The target, a staphylococcal transcriptional regulator of the SarA/Rot family, has this sequence: MNHTEKKIISELKKRHNLKLNDILFLHHLKTTDSRRISLHKVKQSIDFSLMEIHKSLTALTENGIIGKERSTEDERKVFITITDEQEEKMTEVLENFKILIKDTIQS

The starting binder is a nanobody, numbered sequentially along its chain: QVQLQESGGGLVQAGGSLRLSCAASGSTFSRNFMGWYRQAPGKQRELVAVIIGLITYLADSVKGRFTISRDNAKNTVYLQMDSLRPEDTAVYYCNARLIRGGFAEYWGQGTQVTVSS

The predicted pose of the binder on its target:
Amino acid sequence: MNHTEKKIISELKKRHNLKLNDILFLHHLKTTDSRRISLHKVKQSIDFSLMEIHKSLTALTENGIIGKERSTEDERKVFITITDEQEEKMTEVLENFKILIKDTIQS
Amino acid sequence: QVQLQESGGGLVQAGGSLRLSCAASGSTFSRNFMGWYRQAPGKQRELVAVIIGLITYLADSVKGRFTISRDNAKNTVYLQMDSLRPEDTAVYYCNARLIRGGFAEYWGQGTQVTVSS
Repeated sequence: MNHTEKKIISELKKRHNLKLNDILFLHHLKTTDSRRISLHKVKQSIDFSLMEIHKSLTALTENGIIGKERSTEDERKVFITITDEQEEKMTEVLENFKILIKDTIQS
Repeated sequence: QVQLQESGGGLVQAGGSLRLSCAASGSTFSRNFMGWYRQAPGKQRELVAVIIGLITYLADSVKGRFTISRDNAKNTVYLQMDSLRPEDTAVYYCNARLIRGGFAEYWGQGTQVTVSS
């Protein structure tokens, strides 16, 4: 019981090469229900520090789960992009996390 | 260091509802595992619900009857208990596990819920 949450974090790393903050970041993106999301707006709405946003954005981009692009008209504007394949992967990862909670806590 | 204070327990008739509250202090609330456990006399403490961020899990025995939620502005986690049954009678404990603090675990004092038939 005392190590249940640690086991969940360890399994996230093994199964998806992700940390818990990355799952929370993905969940936030999914709730926007958009395929092109302003990073500026994410910074205003998510309960993360700028360092935490940078770490999760980097990890998720490097894992190929999301993309990012700069505006052609203003390179300071960054958007998070989500393809159909990436949307399916995001949904799979989030559902697998819920199953992991169930399986780990109830075992 | 985190302090947890439960409230909202009491005596209620079967089929009734109660809302438990767990106020947290002293840490970043939204990124920790928060949950509710219960312990009936002579039984082991069992998990009822977990919330992390806005992702939730409910034990099968309470699924469809209980809901866990949070209010970040108040640093409070709620357990809405509907369609209560005598077997839900227990002391309900709020729990927090701090991911950044080496998974340090904190418990509230507990609040009694008694469901009469």

The site is largely helical. The target offers nonpolar side chains at Ile8, Leu20, Leu24, Phe97, Ile101 and Ile105, charges at Glu5, Glu52, Lys98 and Lys102, and a loop carrying Asp47 and Phe48. All structures and binding effects here are predicted from modelled interfaces, not measured. Each round mutates the best binder so far, called the parent sequence.

The first round makes F33T in CDR1, where Phe33 packs against target Glu5, Ile8 and Leu20. Is the variant better, worse or the same at binding? Worse, the prediction says. Thr33 hydrogen-bonds to Glu5 but gives up the packing, and binder Arg97 loses its salt bridge to that glutamate. A small polar group probably cannot replace the ring's nonpolar surface.

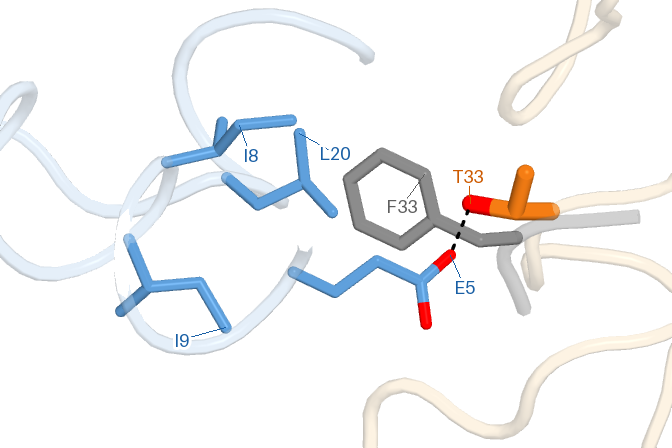
F33T beside target Glu5, Ile8 and Leu20, with the old side chain gray, the new one orange and target residues blue. Each close-up shows one of several predicted models, with close polar atoms joined by dashes; the text counts only contacts that most of the models share.

V50A and I55Y both alter CDR2, where Val50 rests on target Ile105 and Ile55 on His27, Phe97 and Lys98. Do they improve complementarity? No, predicted binding worsens sharply. The variant cannot be placed reliably on the target, so its contacts are unknown and neither mutation can be singled out.

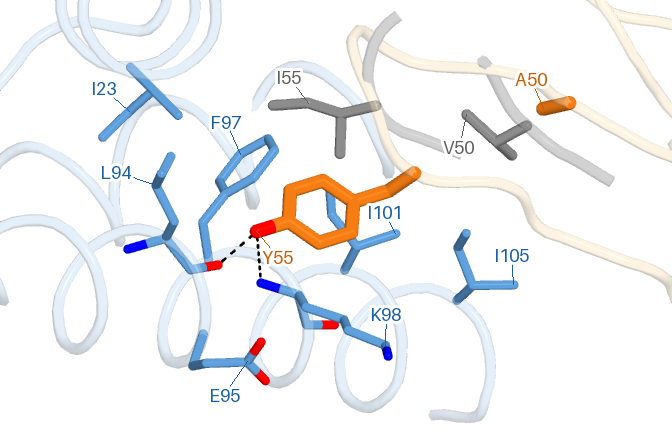
I55Y and V50A with target Phe97, Lys98, Ile101 and Ile105.

S30G removes a CDR1 hydroxyl from a residue that hydrogen-bonds to target Asp47. Is binding tightened or loosened? Seemingly neither, in the model. Gly30 makes no lasting contact, which suggests the bond is worth little, perhaps because water serves as well. The parent sequence keeps Ser30.

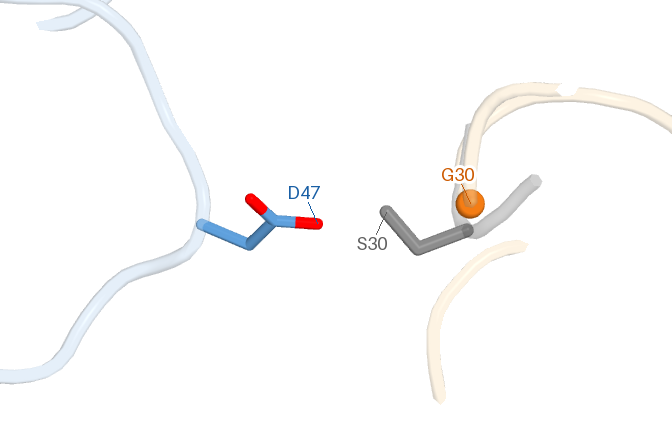
S30G beside target Asp47.

Next come G53Y and L54G in CDR2, where Gly53 only grazes target Leu24 and Leu54 grazes His27. How do they affect recognition? Predicted recognition improves. Tyr53 packs on Leu24, while Gly54 stays marginal. The ring plausibly fills unused space, and glycine may ease the loop's turn, though this round cannot separate the two. Both enter the parent sequence.

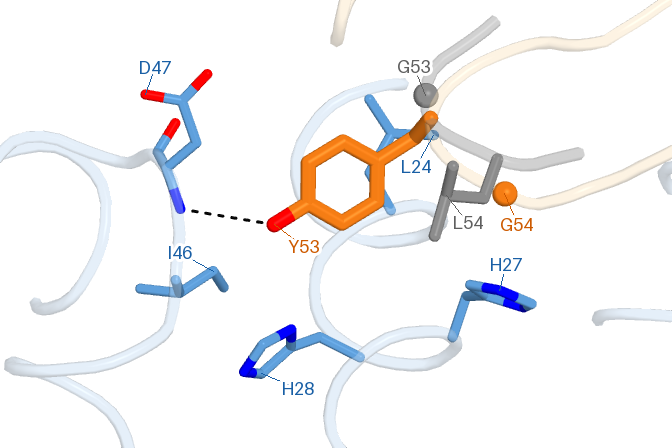
G53Y and L54G with target Leu24, His27, His28 and Asp47.

Another round combines Y57W in CDR2 with I99P and G102L in CDR3. Tyr57 packs on target Ile101 and Lys102 and hydrogen-bonds to Gln106; Ile99 meets Leu20, and Gly102 has no stable partner. Is this variant better, worse or the same? It is computed to be worse. Trp57 lies against Lys102 and Gln106, losing Ile101 and the hydrogen bond. Pro99 keeps Leu20 and Leu102 brushes the target's N-terminus, but binder Phe103 leaves Glu5, Lys6 and Ile9. A reshaped CDR3 may share the blame.

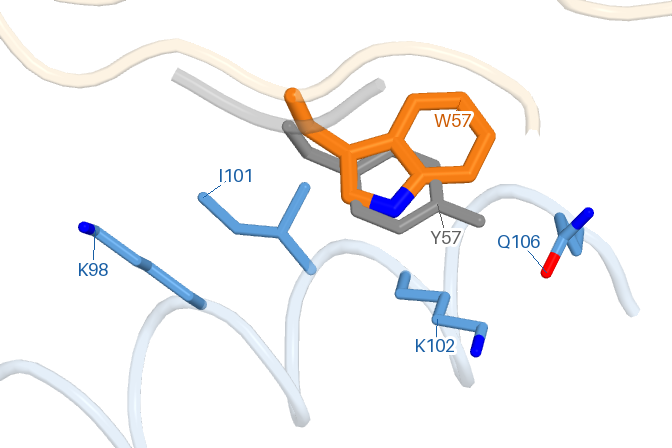
Y57W with target Ile101, Lys102 and Gln106.

F33I and Y57R replace two rings, Phe33 now on target Glu5 and Ile8, and Tyr57 on Ile101, Lys102 and Gln106. Does the fit improve? No, modelled binding worsens. Ile33 keeps only Glu5, and Arg57 lies against Lys98 and Lys102. Lost nonpolar packing and a positive charge among lysines may outweigh a new salt bridge from binder Asp60 to target Lys102.

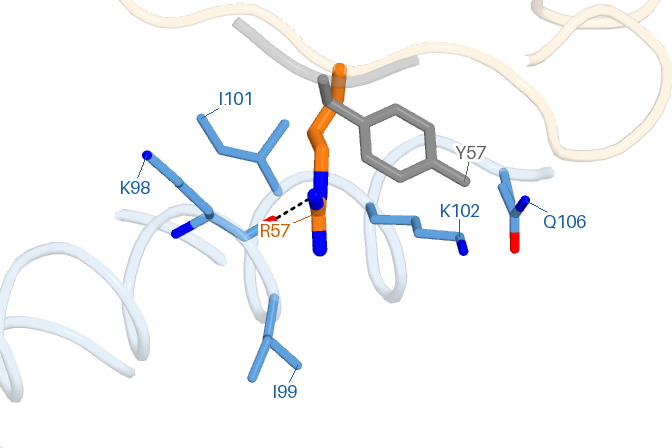
Y57R with target Lys98, Ile101 and Lys102.

N32D in CDR1 and T56I in CDR2 change residues with no consistent target contact. Do they tighten or loosen binding? They tighten it, by the look of the prediction. Asp32 still has no partner, and Ile56 just reaches target Lys98. Binder Phe33 gains Phe97 and Tyr53 packs on Asp47, while the hydrogen bond from Tyr57 to Gln106 disappears. The benefit may be indirect, as the mutated residues' own contacts explain little. Both are carried forward.

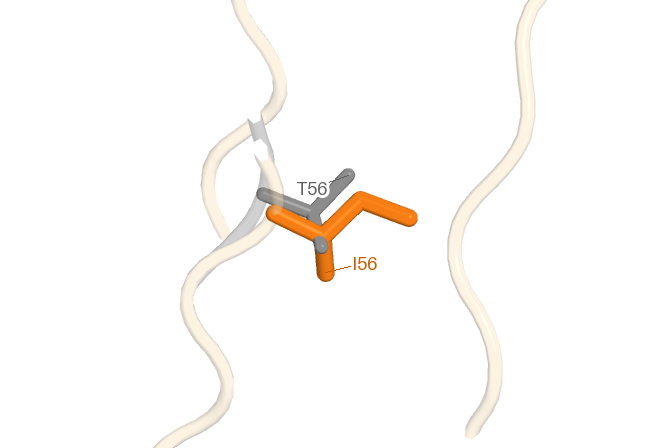
T56I, with no target residue close enough to draw.

G54N adds a side chain where the binder skims target His27. What happens to recognition? It is predicted to suffer badly. Asn54 still only skims His27, and binder Phe33 loses Phe97. The contacts hardly account for so large a drop; the loop may need glycine's backbone freedom.

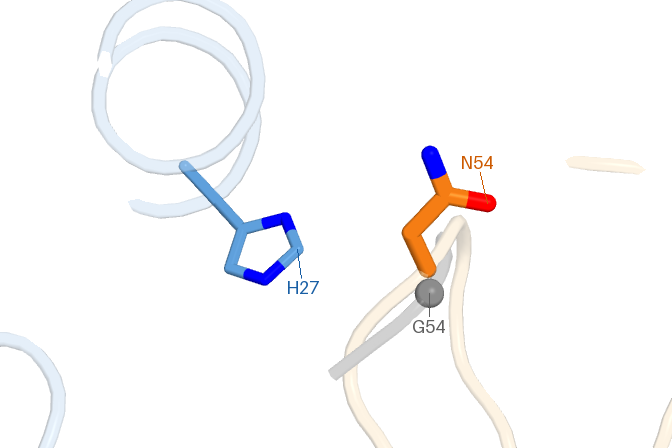
G54N beside target His27.

Y53N replaces a tyrosine that now packs on target Leu24, His28 and Asp47 and hydrogen-bonds to His28 and the Asp47 backbone. Is the result better, worse or the same? Worse, as modelled. Asn53 retains only Leu24, apparently too short to span the gap from helix to loop. This supports a role for the tyrosine itself in the earlier gain.

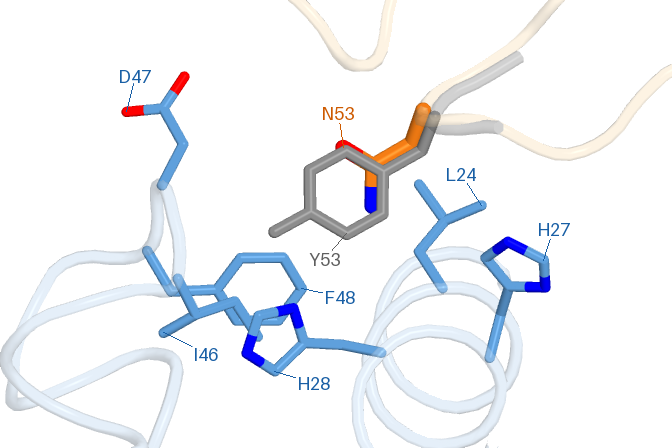
Y53N with target Leu24, His28 and Asp47.

R31N alters a CDR1 arginine that packs on target Leu24 and Phe48, hydrogen-bonds to the Asp47 backbone and forms a salt bridge with Glu52. Does complementarity improve? No, computed binding is far worse. Asn31 makes only glancing contact with Leu24 and Asp47, and binder Tyr53 also lets go of Asp47. Arginine's length and charge probably anchor this side of the interface.

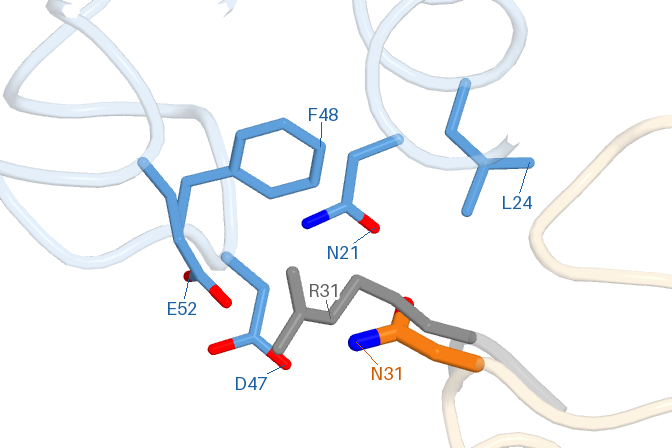
R31N with target Leu24, Asp47, Phe48 and Glu52.

I99V trims one carbon from the CDR3 residue resting on target Leu20. Is binding tightened or loosened? Tightened, by the look of the model. Valine keeps Leu20, and binder Phe103 gains Ile8, so the smaller branch may let the loop settle closer. Val99 joins the parent sequence.

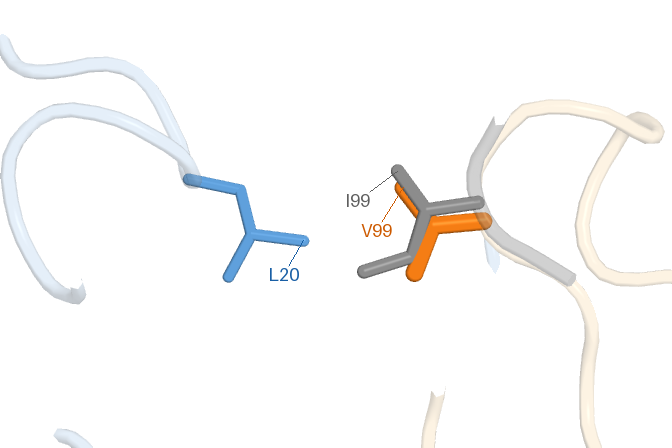
I99V beside target Leu20.

R31M comes with F103P. Arg31 holds target Leu24, Asp47, Phe48 and Glu52, while Phe103 in CDR3 packs on Glu5 and Ile8 and hydrogen-bonds through its backbone to Asn2. How does recognition fare? It is expected to suffer greatly, and no trustworthy pose emerges. Methionine cannot form a salt bridge, and proline lacks both an aromatic ring and a backbone NH, so either could be responsible.

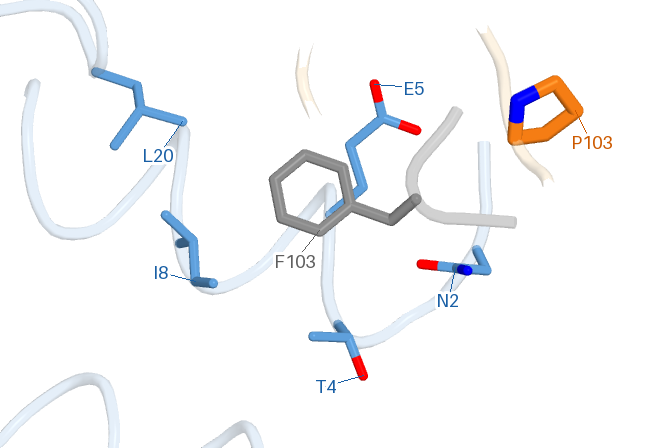
F103P, laid onto the earlier design's pose, with target Asn2, Glu5 and Ile8.

G54N returns with Y57F, changing the glycine near target His27 and the tyrosine on Ile101 and Lys102. Is the pair better, worse or the same? Far worse, by prediction. Asn54 now hydrogen-bonds to His27, and Phe57 packs on Lys98 and Ile101. Binder Asp60 and Arg97 gain salt bridges, but Phe33 loses Ile8 and Phe97, and binder Lys63 approaches the like charge of target Lys102. Since G54N alone was about as harmful, Y57F need not be at fault.

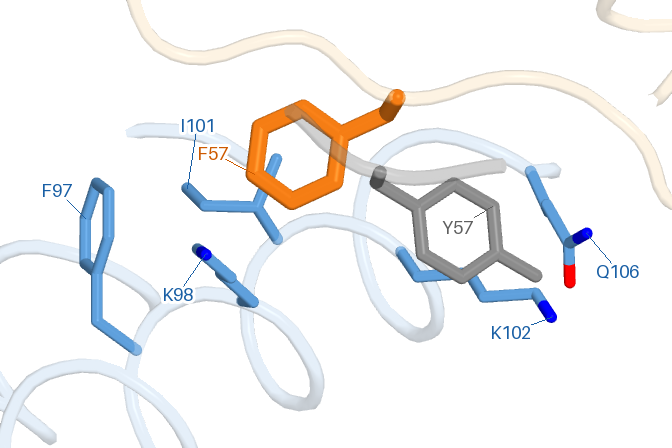
Y57F with target Lys98, Ile101 and Lys102.

F33I, Y53W and Y57K arrive together. Phe33 currently packs on target Ile8, Phe97, Ile101 and Ile105; Tyr53 spans Leu24, His28 and Asp47; Tyr57 covers Ile101 and Lys102. Do they improve the fit? No, predicted binding worsens greatly, and the pose shifts. Trp53 lies among Ile23, Leu24, His27, Phe97 and Lys98. Ile33 keeps Ile101 and Ile105, while Lys57 meets Lys102 and hydrogen-bonds to the Ile105 backbone. Binder Arg31 trades its hold on Phe48 and the Asp47 backbone for a salt bridge to Asp47. The new contacts apparently cannot repay the disturbed anchor.

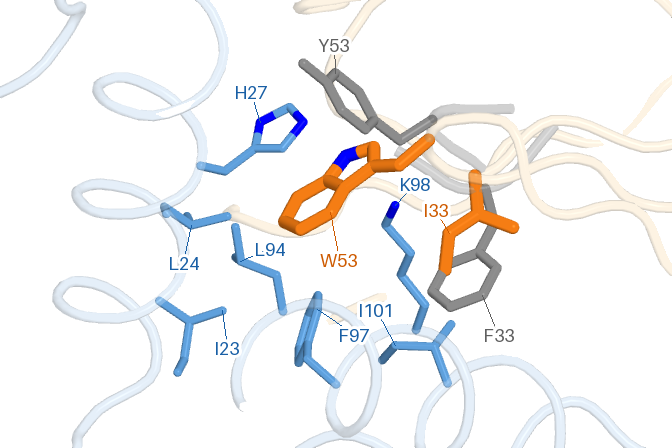
Y53W and F33I, with the old binder laid onto the new pose, near target Leu24, His27, Phe97 and Ile101.

A further round makes F29S, V50F and R100S. Phe29 in CDR1 has no regular partner, Val50 now touches target Ile101, and Arg100 in CDR3 forms a salt bridge with Glu52. Is binding tightened or loosened? Tightened, the computation suggests. Phe50 spreads over Ile101, Lys102 and Ile105, and neither serine engages the target. Binder Phe33 loses Ile8 and Ile105, while Tyr53 gains Phe48 but drops its hydrogen bond to His28. The broader ring at 50 is the likeliest benefit, though it is not tested alone. All three enter the parent sequence.

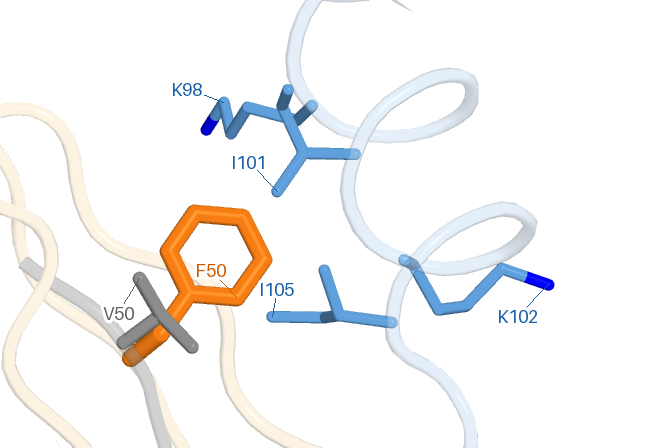
V50F with target Ile101, Lys102 and Ile105.

F50M, I55W and F103S change the ring on target Ile101, Lys102 and Ile105, the isoleucine on His27, Phe97 and Lys98, and the ring on Glu5 and Ile8. What is the effect on recognition? Modelled recognition suffers severely. Met50 keeps only Ile105, and Ser103 hydrogen-bonds to Glu5 but loses Ile8 and Asn2. Trp55 adds Leu94, yet binder Ile52 loses Phe97. Lost aromatic packing and crowding at 55 are both plausible causes.

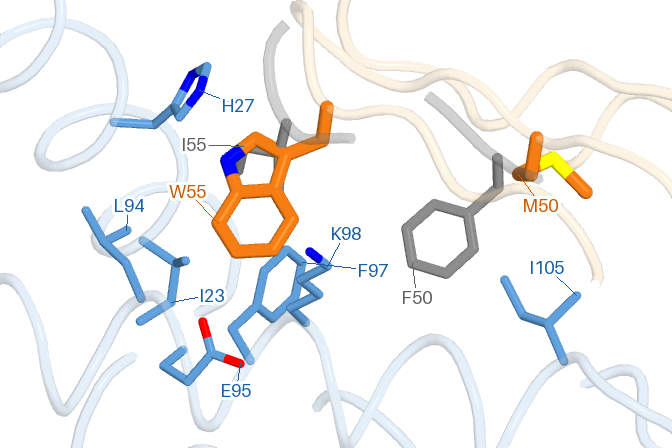
I55W and F50M with target His27, Leu94, Phe97 and Ile105.

The best design carries F29S, N32D, V50F, G53Y, L54G, T56I, I99V and R100S. It has a confidently modelled interface and is predicted to bind far better than the starting nanobody: QVQLQESGGGLVQAGGSLRLSCAASGSTSSRDFMGWYRQAPGKQRELVAFIIYGIIYLADSVKGRFTISRDNAKNTVYLQMDSLRPEDTAVYYCNARLVSGGFAEYWGQGTQVTVSS

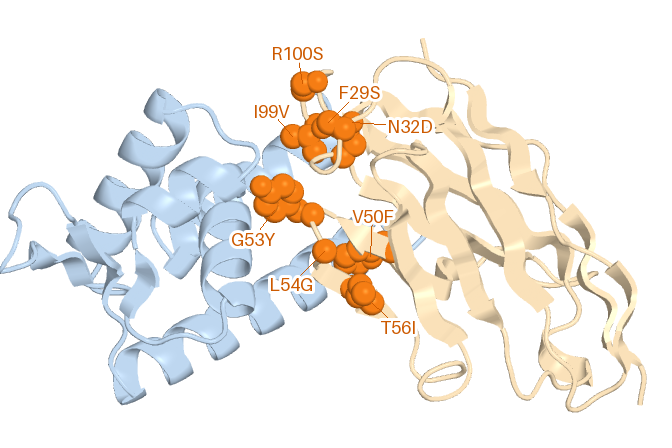
The final complex, with the target pale blue, the binder pale orange and side chains that differ from the start as orange spheres.

For this target, the predictions favor a broad nonpolar face with a polar anchor at its edge. The anchor is binder Arg31, reaching target Glu52 and the Asp47 backbone, with Tyr53 alongside on Leu24 and Phe48. Aromatic rings at binder positions 33, 50 and 57 suit the stretch from target Ile101 to Ile105, and isoleucines at 52 and 55 cover Phe97. In CDR3, compact Val99 suits target Leu20, and Phe103 covers Glu5 and Ile8. The evidence at 50, 55, 57 and 103 comes only from combined mutations, and position 52 is untested.

The predictions also favor glycine at 54, while the hydrogen bond of Ser30 and the salt bridge of Arg100 appear dispensable. They argue against shortening Arg31, trading the contact rings for small polar groups or putting asparagine at 54 and, less firmly, against large rings at 55 or a positive charge at 57 beside the target's lysines.